Client: The target is small ribosomal subunit protein bS16 from Chitinophagaceae: MPVKIRLQRHGSKKRPFYFIVVADARSPRDGKFIQKLGTYNPLTVPATIQLDRQKALDWLHKGAQPTDTVRRILSYKGVLYLKHLLRGVKLGLFDEATAMEKFQKWHAEHEVQVKKRQETNARERRPRRGGAGAPPVRPRRGE

The starting minibinder is: GDEDEERLEELREAFRAAAEAGDYAGTREAARALKPFAPEAEVLLEVSDEQFRRYFQPLAEDLSELLEYPDFFNQ

Structure prediction before any mutation:
């Protein structure tokens, strides 16, 4: 398992920003990498991800192992679905044109959900996970 | 909401269990139940019964991976 796809931390102490990189498994997290696939900014709502899907697919086909967080990013950006569709083409289940139609339908629906999420967050001010983790101190009322 | 997330987790577990058991019909039925939550399941539903049985392992594995990482977007 010599090659990983992982996040490399950049930005400042209180404003993290990540490169999505392909690196040798033995390289330090924030050290040398083979190729940059994109960026991840967790501070925006929803998080902003820039990703070269084709390069990510190429490395997955070569056996690169994504970390858990990177797998979540690949799922969100549709790379895992596209991989699934391309397997269908290879197996003869449908042609490439059909696979592209399925991906575009998925992407269009995904973009609708992203926009809906942005509108919900703006209206409701969704709470974010806090550092303390302590439960609310609201009293309980019995009857 | 919370009921939808609990229902989705229930369905993911049912899919994984059926797929691990090699239960073709159960796996396909679980995929059908998942489709409203995970449109990616459509691929397993659109292939013929013969194609599904023939390519069961790779199709089930791909959907299992997709279901394991369902929504980074909800963070």
């Amino acid at each position: 398992m010599p090659v990983k796809i992982r996040l490399q931390r950049h930005g400042s102490k209180k404003r993290p920003f990540y490169f999505i990189v392909v690196a040798d498994a033995r390289s330090p997290r924030d050290g040398k990498f083979i190729q940059k696939l994109g960026t991840y900014n967790p501070l925006t709502v929803p998080a902003t991800i820039q990703l070269d899907r084709q390069k990510a697919l190429d490395w997955l086909h070569k056996g690169a192992q994504p970390t858990d967080t990177v797998r979540r990013i690949l799922s969100y950006k549709g790379v895992l679905y596209l991989k699934h569709l391309l397997r269908g083409v290879k197996l003869g289940l449908f042609d490439e044109a059909t696979a592209m139609e399925k991906f575009q339908k998925w992407h269009a629906e995904h973009e609708v959900q992203v926009k809906k999420r942005q509108e919900t967050n703006a209206r409701e001010r969704r709470p974010r996970r806090g550092g303390a983790g302590a439960p609310p101190v609201r009293p309980r009322r019995g009857e | 909401g919370d009921e939808d997330e609990e229902r989705l987790e229930e369905l993911r577990e049912a899919f994984r269990a059926a797929a691990e058991a090699g239960d073709y019909a159960g796996t396909r039925e679980a995929a059908r139940a998942l489709k409203p939550f995970a449109p990616e399941a459509e691929v397993l539903l659109e292939v013929s019964d013969e194609q599904f049985r023939r390519y069961f392992q790779p199709l089930a594995e791909d959907l299992s991976e997709l279901l394991e990482y369902p929504d980074f977007f909800n963070q």

Consultant: All structures and binding outcomes here are computed, not measured.

Client: Can you tell me whether p.Glu46Arg, p.Pro58Ala, p.Glu65Trp and p.Leu66Ile together damage the interface?

Consultant: Yes, predicted binding suffers badly, with no reliable pose. Originally, binder Glu46 pairs with target Lys102, and Glu65 with target Arg71 and Lys83. Binder Pro58 rests on target Arg87, and Leu66 on target Leu80, Tyr81 and His84. Removing acids that face positive charges may contribute.

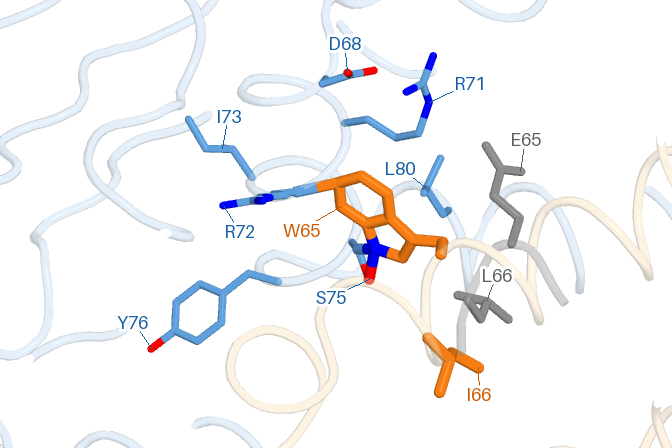
Binder p.Glu65Trp and p.Leu66Ile near target Arg71, Ser75 and Leu80, with old side chains gray, new ones orange and target residues blue. The close-ups each come from a single predicted structure, whose polar contacts are dashed; a bond that most other predictions lack is treated as absent in the text.

Client: Do p.Asp62Thr and p.Phe73Lys sacrifice binding strength?

Consultant: Yes, predicted strength falls sharply, and placement becomes uncertain. Binder Asp62, in helix 4, hydrogen-bonds to target His84 and salt-bridges target Arg87, while the binder's loop residue Phe73 lies against target Tyr76. Threonine lacks the charge and lysine the ring, so either could be responsible.

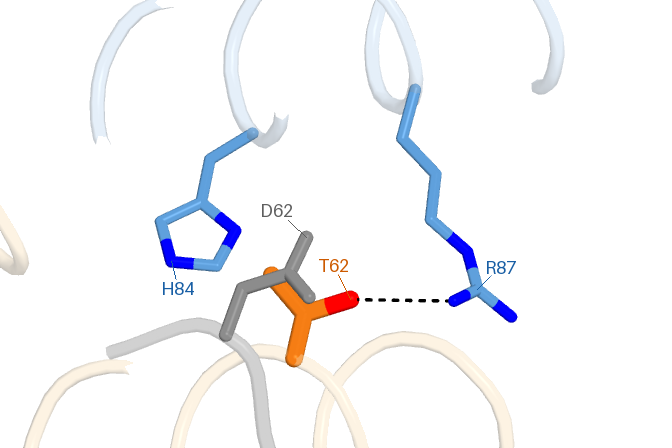
Binder p.Asp62Thr beside target His84 and Arg87.

Client: Would you expect p.Glu65Asn, p.Leu66Met, p.Glu68Asp and p.Phe72Trp to destabilise the complex?

Consultant: No, it is likely much more stable, and this becomes the best design so far. The pose shifts. Binder Phe72 lay against target Arg72 and Tyr76; the larger Trp72 reaches target Pro46, Ala47, Ile49 and Tyr76 and hydrogen-bonds to target Tyr40. Binder Asp68 pairs with target Arg71 and Arg72, where glutamate had no steady partner. Binder Met66 keeps leucine's packing, while Asn65 gives up glutamate's salt bridges. No substitution can be credited alone.

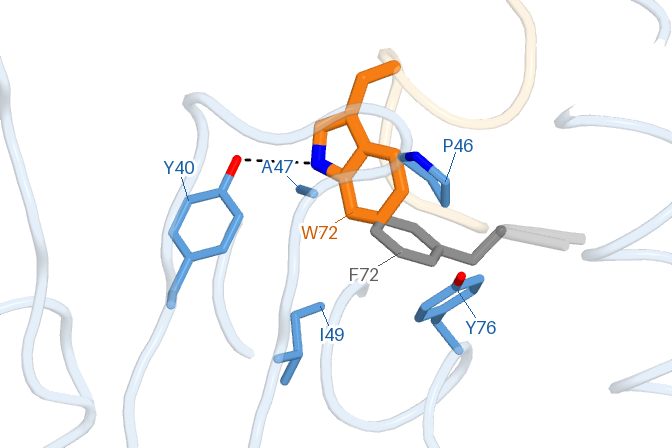
Binder p.Phe72Trp with target Tyr40, Pro46, Ala47, Ile49 and Tyr76.

Client: What do p.Glu5Thr, p.Pro58Tyr, p.Met66Ala and p.Asp71Phe do to binding?

Consultant: They are predicted to weaken it greatly. In a shifted pose, binder Tyr58 spreads across target His84, Arg87, Leu91 and Leu93, where proline only grazed Arg87. But binder Ala66 loses methionine's packing, and the salt bridges from binder Glu5 to target Arg117 and binder Asp71 to target Arg72 disappear. These losses may outweigh the added surface.

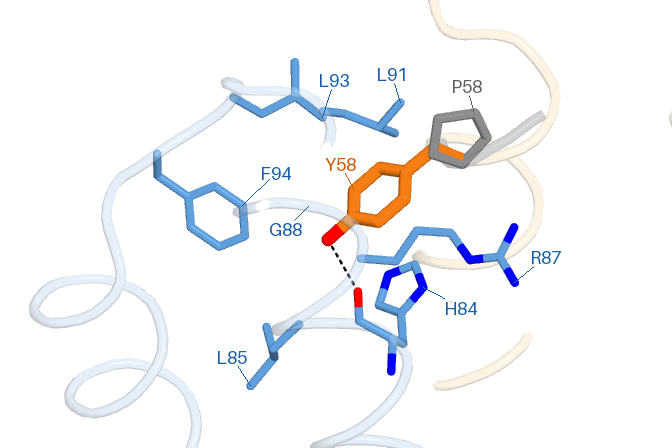
Binder p.Pro58Tyr near target His84, Arg87, Leu91 and Leu93.

Client: Do p.Glu40Asp, p.Tyr69Arg, p.Phe73Leu and p.Gln75Ala damage the interface?

Consultant: Yes, binding likely suffers severely, and no dependable arrangement emerges. In the best design so far, binder Glu40 hydrogen-bonds to target Trp106, binder Tyr69 and Phe73 both touch target Tyr76, and binder Gln75 makes a backbone hydrogen bond with target Arg117. Shortening the acid, removing rings or adding positive charge could each cost something.

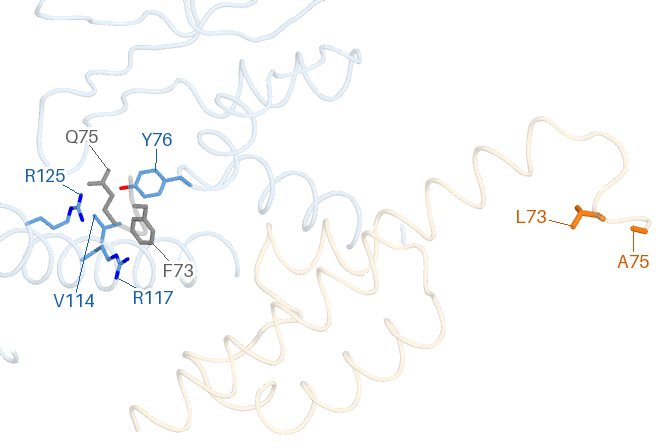
Binder p.Phe73Leu and p.Gln75Ala near target Tyr76, Val114 and Arg117.

Client: Do p.Glu46Tyr and p.Phe73Gly sacrifice strength?

Consultant: Yes, a great deal, by prediction. Binder Tyr46 merely brushes target Leu93 instead of pairing with target Lys102. Binder Gly73, lacking a side chain, loses phenylalanine's contacts with target Tyr76, Val114 and Arg117. The pose moves, and binder Trp72 loses its hydrogen bond to target Tyr40.

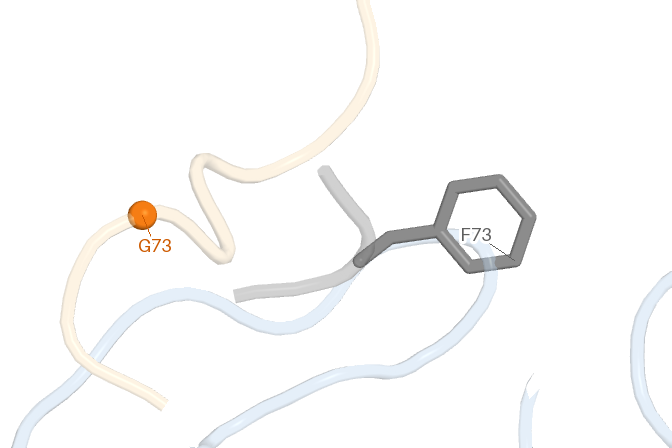
Binder p.Phe73Gly, with no target residue close enough to draw.

Client: Would you expect p.Val43Ala, p.Leu44Arg, p.Leu59Met and p.Leu67Ile to destabilise the complex?

Consultant: Yes, probably severely; the model cannot place this mutant with confidence. Binder Val43, in helix 3, sits against target His84 and Phe94, and alanine would fill less of that space. The binder's three leucines hardly touch the target, so replacing them might instead disturb its own helix packing.

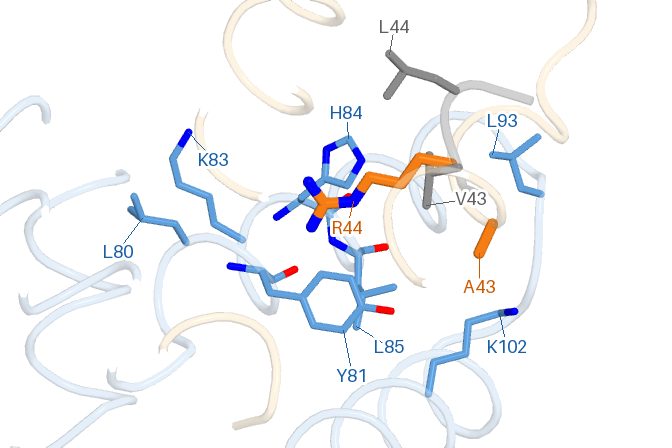
Binder p.Leu44Arg and p.Val43Ala near target Tyr81, His84 and Leu93.

Client: What do p.Pro58Phe and p.Pro70Lys do to binding?

Consultant: They weaken predicted binding substantially. Binder Phe58 covers target His84, Arg87, Leu91 and Leu93, but Lys70 loses proline's contacts with target Arg72, Ile73 and Tyr76. The pose shifts, breaking the salt bridge between binder Glu42 and target Lys102. Again, a ring at binder position 58 adds contacts without a better overall result.

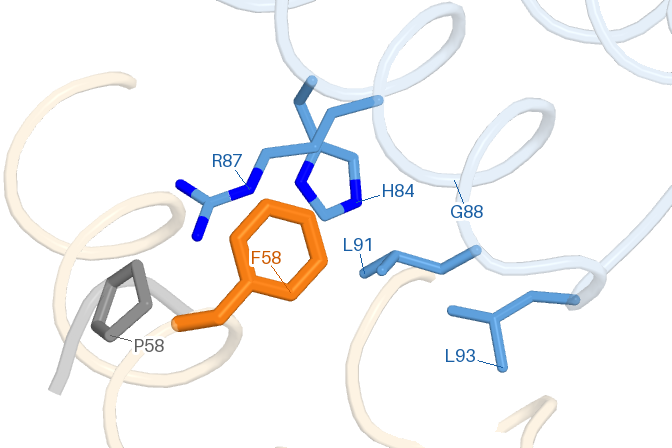
Binder p.Pro58Phe beside target His84, Arg87, Leu91 and Leu93.

Client: Can you tell me whether p.Met66Gln and p.Asn74Asp damage the interface?

Consultant: Yes, binding likely suffers heavily. Binder Gln66 hydrogen-bonds to the backbone of target Tyr81 but loses methionine's packing on target Leu80 and His84, and the pose changes. Binder Asp74, like asparagine, only skims target Arg117. I infer that binder position 66 suits a nonpolar side chain.

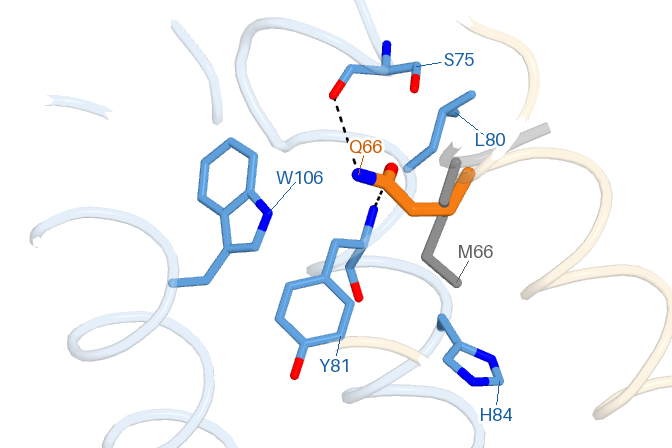
Binder p.Met66Gln with target Leu80, Tyr81 and His84.

Client: Do p.Gln51Leu and p.Pro70Trp sacrifice strength?

Consultant: Yes, the predicted loss is large, with no trustworthy pose. Binder Gln51 hydrogen-bonds to the backbone of target Leu91, which leucine's side chain cannot do. Tryptophan may also be too bulky where binder Pro70 nestles against target Arg72, Ile73 and Tyr76.

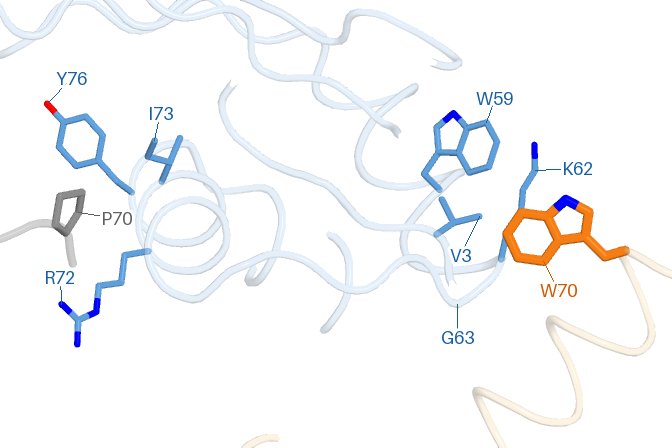
Binder p.Pro70Trp near target Arg72, Ile73 and Tyr76.

Client: Would you expect p.Gln51Met and p.Tyr69Trp to destabilise the complex?

Consultant: Yes, it is likely far less stable, and its geometry is unresolved. Methionine also forgoes binder Gln51's hydrogen bond. Binder Tyr69 fits against target Ser75, Tyr76 and His110, where a larger ring might crowd the interface.

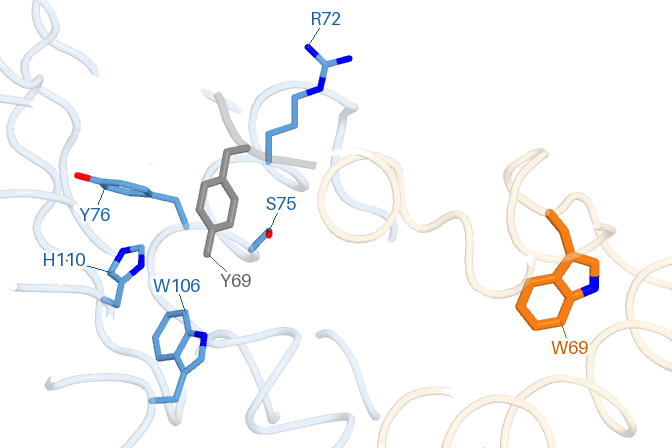
Binder p.Tyr69Trp near target Ser75, Tyr76 and His110.

Client: What do p.Glu40Tyr, p.Leu44Met, p.Val47Met and p.Phe73Trp do to binding?

Consultant: They are expected to weaken it markedly. Binder Tyr40 keeps contact with target Tyr81 but loses glutamate's hydrogen bond to target Trp106. Binder Trp73 retains target Tyr76 but loses Val114 and Arg117. Binder Met47 touches target Leu93 as valine did, and Met44 finds no steady partner. Extra bulk apparently buys little here.

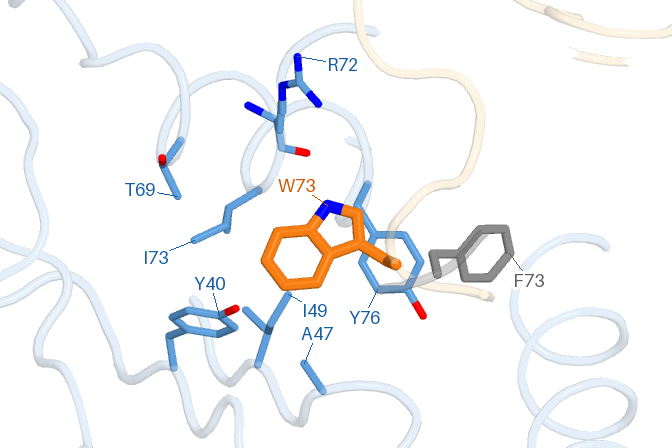
Binder p.Phe73Trp near target Tyr40, Ile49 and Tyr76.

Client: Do p.Tyr69Leu and p.Pro70Lys damage the interface?

Consultant: No, they likely benefit binding, and this mutant is now the best design so far. Binder Leu69 keeps target Ser75, trading Tyr76 and His110 for Arg71, while binder Lys70 only grazes Ser75. As the pose shifts, binder Glu42 pairs with target Lys105, and binder Tyr55 and Gln51 settle on target Leu93, although Gln51 loses its hydrogen bond. The gain may come from this repositioning, and neither binder Pro70 nor that bond appears essential.

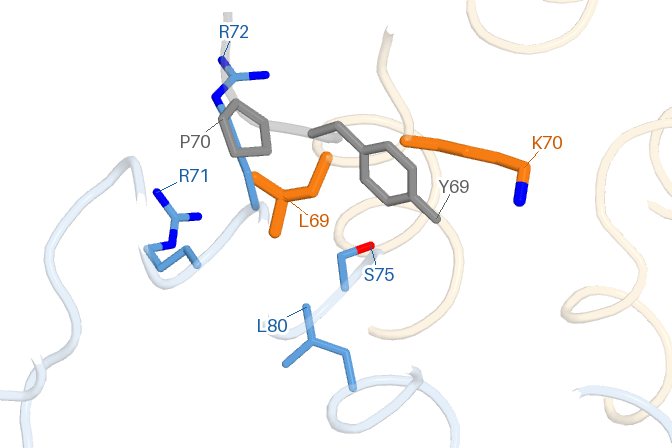
Binder p.Tyr69Leu and p.Pro70Lys near target Arg71, Arg72 and Ser75.

Client: Do p.Glu40Ser and p.Leu59Asn sacrifice strength?

Consultant: Yes, predicted strength drops steeply, leaving no convincing pose. Serine is probably too short to reproduce binder Glu40's contacts with target Tyr81 and Trp106. Binder Leu59 now lies against target Leu93, a nonpolar neighbour that would suit asparagine poorly.

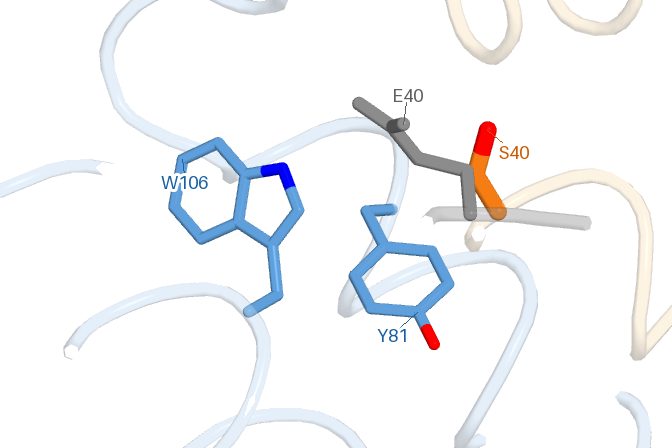
Binder p.Glu40Ser beside target Tyr81 and Trp106.

Client: Would you expect p.Pro39Thr and p.Glu40Trp to destabilise the complex?

Consultant: Yes, likely by a wide margin, and the binder's position is uncertain. Binder Pro39 scarcely meets the target, whereas Glu40 accepts a hydrogen bond from target Trp106, a role tryptophan cannot fill. Every replacement of binder Glu40 so far accompanies a predicted loss, though always alongside other substitutions.

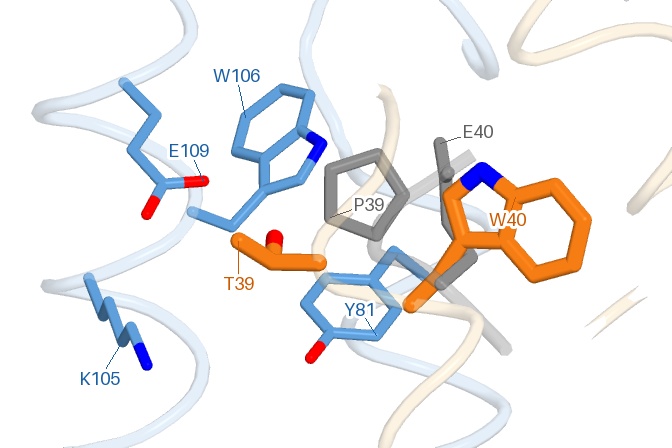
Binder p.Pro39Thr and p.Glu40Trp near target Tyr81, Lys105 and Trp106.

Client: What do p.Asn65Glu and p.Asp68Glu do to binding?

Consultant: They strengthen predicted binding, making this the best design so far. In the preceding pose, neither binder Asn65 nor Asp68 has a steady partner. Both restored glutamates salt-bridge target Arg71, plausibly thanks to their reach and charge, and Glu65 also touches target Leu80. Binder Asn74 gains a hydrogen bond to target Arg117.

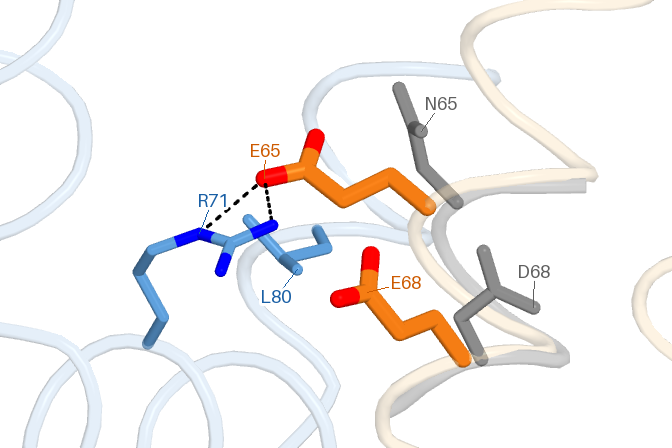
Binder p.Asn65Glu and p.Asp68Glu with target Arg71 and Leu80.

Client: Can you tell me whether p.Glu46Leu and p.Leu69Met damage the interface?

Consultant: Yes, binding likely suffers greatly. Binder Leu46 exchanges the salt bridge to target Lys102 for packing on target Leu93 and Phe94. Binder Met69 keeps target Arg72 and Ser75 but loses Arg71. The pose shifts, separating binder Glu42 from target Lys105 and binder Tyr55 from target Leu93. The new nonpolar contacts seem a poor exchange.

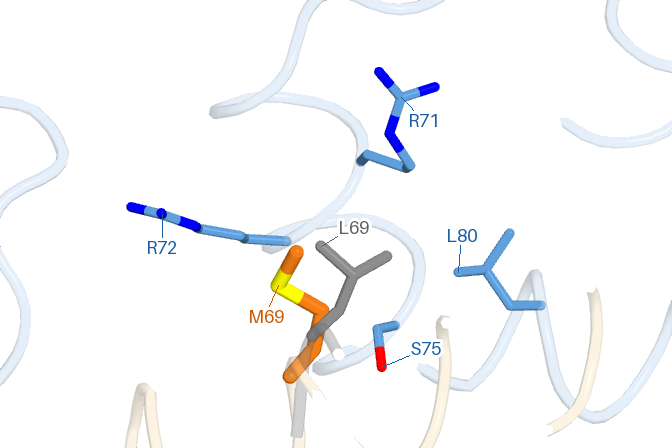
Binder p.Leu69Met near target Arg71, Arg72 and Ser75.

Client: Which design is best overall?

Consultant: The one carrying p.Leu66Met, p.Tyr69Leu, p.Pro70Lys and p.Phe72Trp, with its original glutamates restored at 65 and 68. It has a confidently modelled interface and is predicted to bind far better than the start: GDEDEERLEELREAFRAAAEAGDYAGTREAARALKPFAPEAEVLLEVSDEQFRRYFQPLAEDLSEMLELKDWFNQ

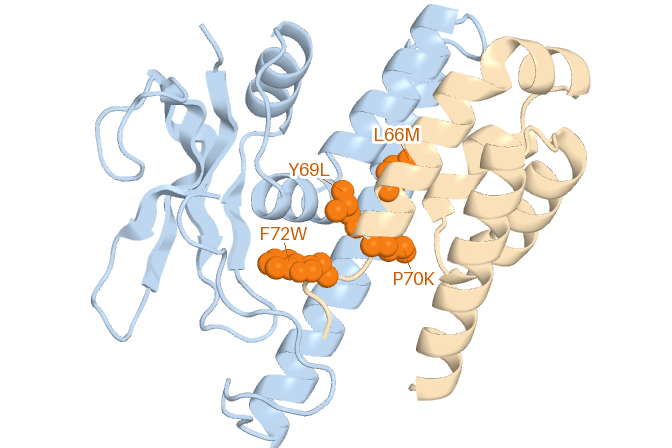
The final complex, with the target pale blue, the binder pale orange and side chains that differ from the start as orange spheres.

Client: What does this target want from a binder?

Consultant: The predictions favor acids facing its positive charges: binder Glu42 and Glu46 at target Lys102, Glu42 also at Lys105, binder Asp62 at target Arg87, and binder Glu65 and Glu68 at target Arg71. Binder Glu40 and Asn74 supply hydrogen bonds to target Trp106 and Arg117, respectively.

They also favor fitted nonpolar packing: binder Val43 on target His84 and Phe94; binder Val47, Tyr55 and Leu59 on target Leu93; binder Met66 on target Leu80, Tyr81 and His84; and binder Leu69 beside target Ser75. The binder's loop suits aromatics. In the final pose, its Phe73 occupies the target patch around Tyr40, Ile49 and Tyr76, while its Trp72 lies against target Arg72.

The predictions argue against replacing binder Glu40, Glu46, Asp62 or Phe73, putting small or polar residues at 66, or adding large rings at 58 or 70. Because substitutions always come in groups, each positional preference remains an inference.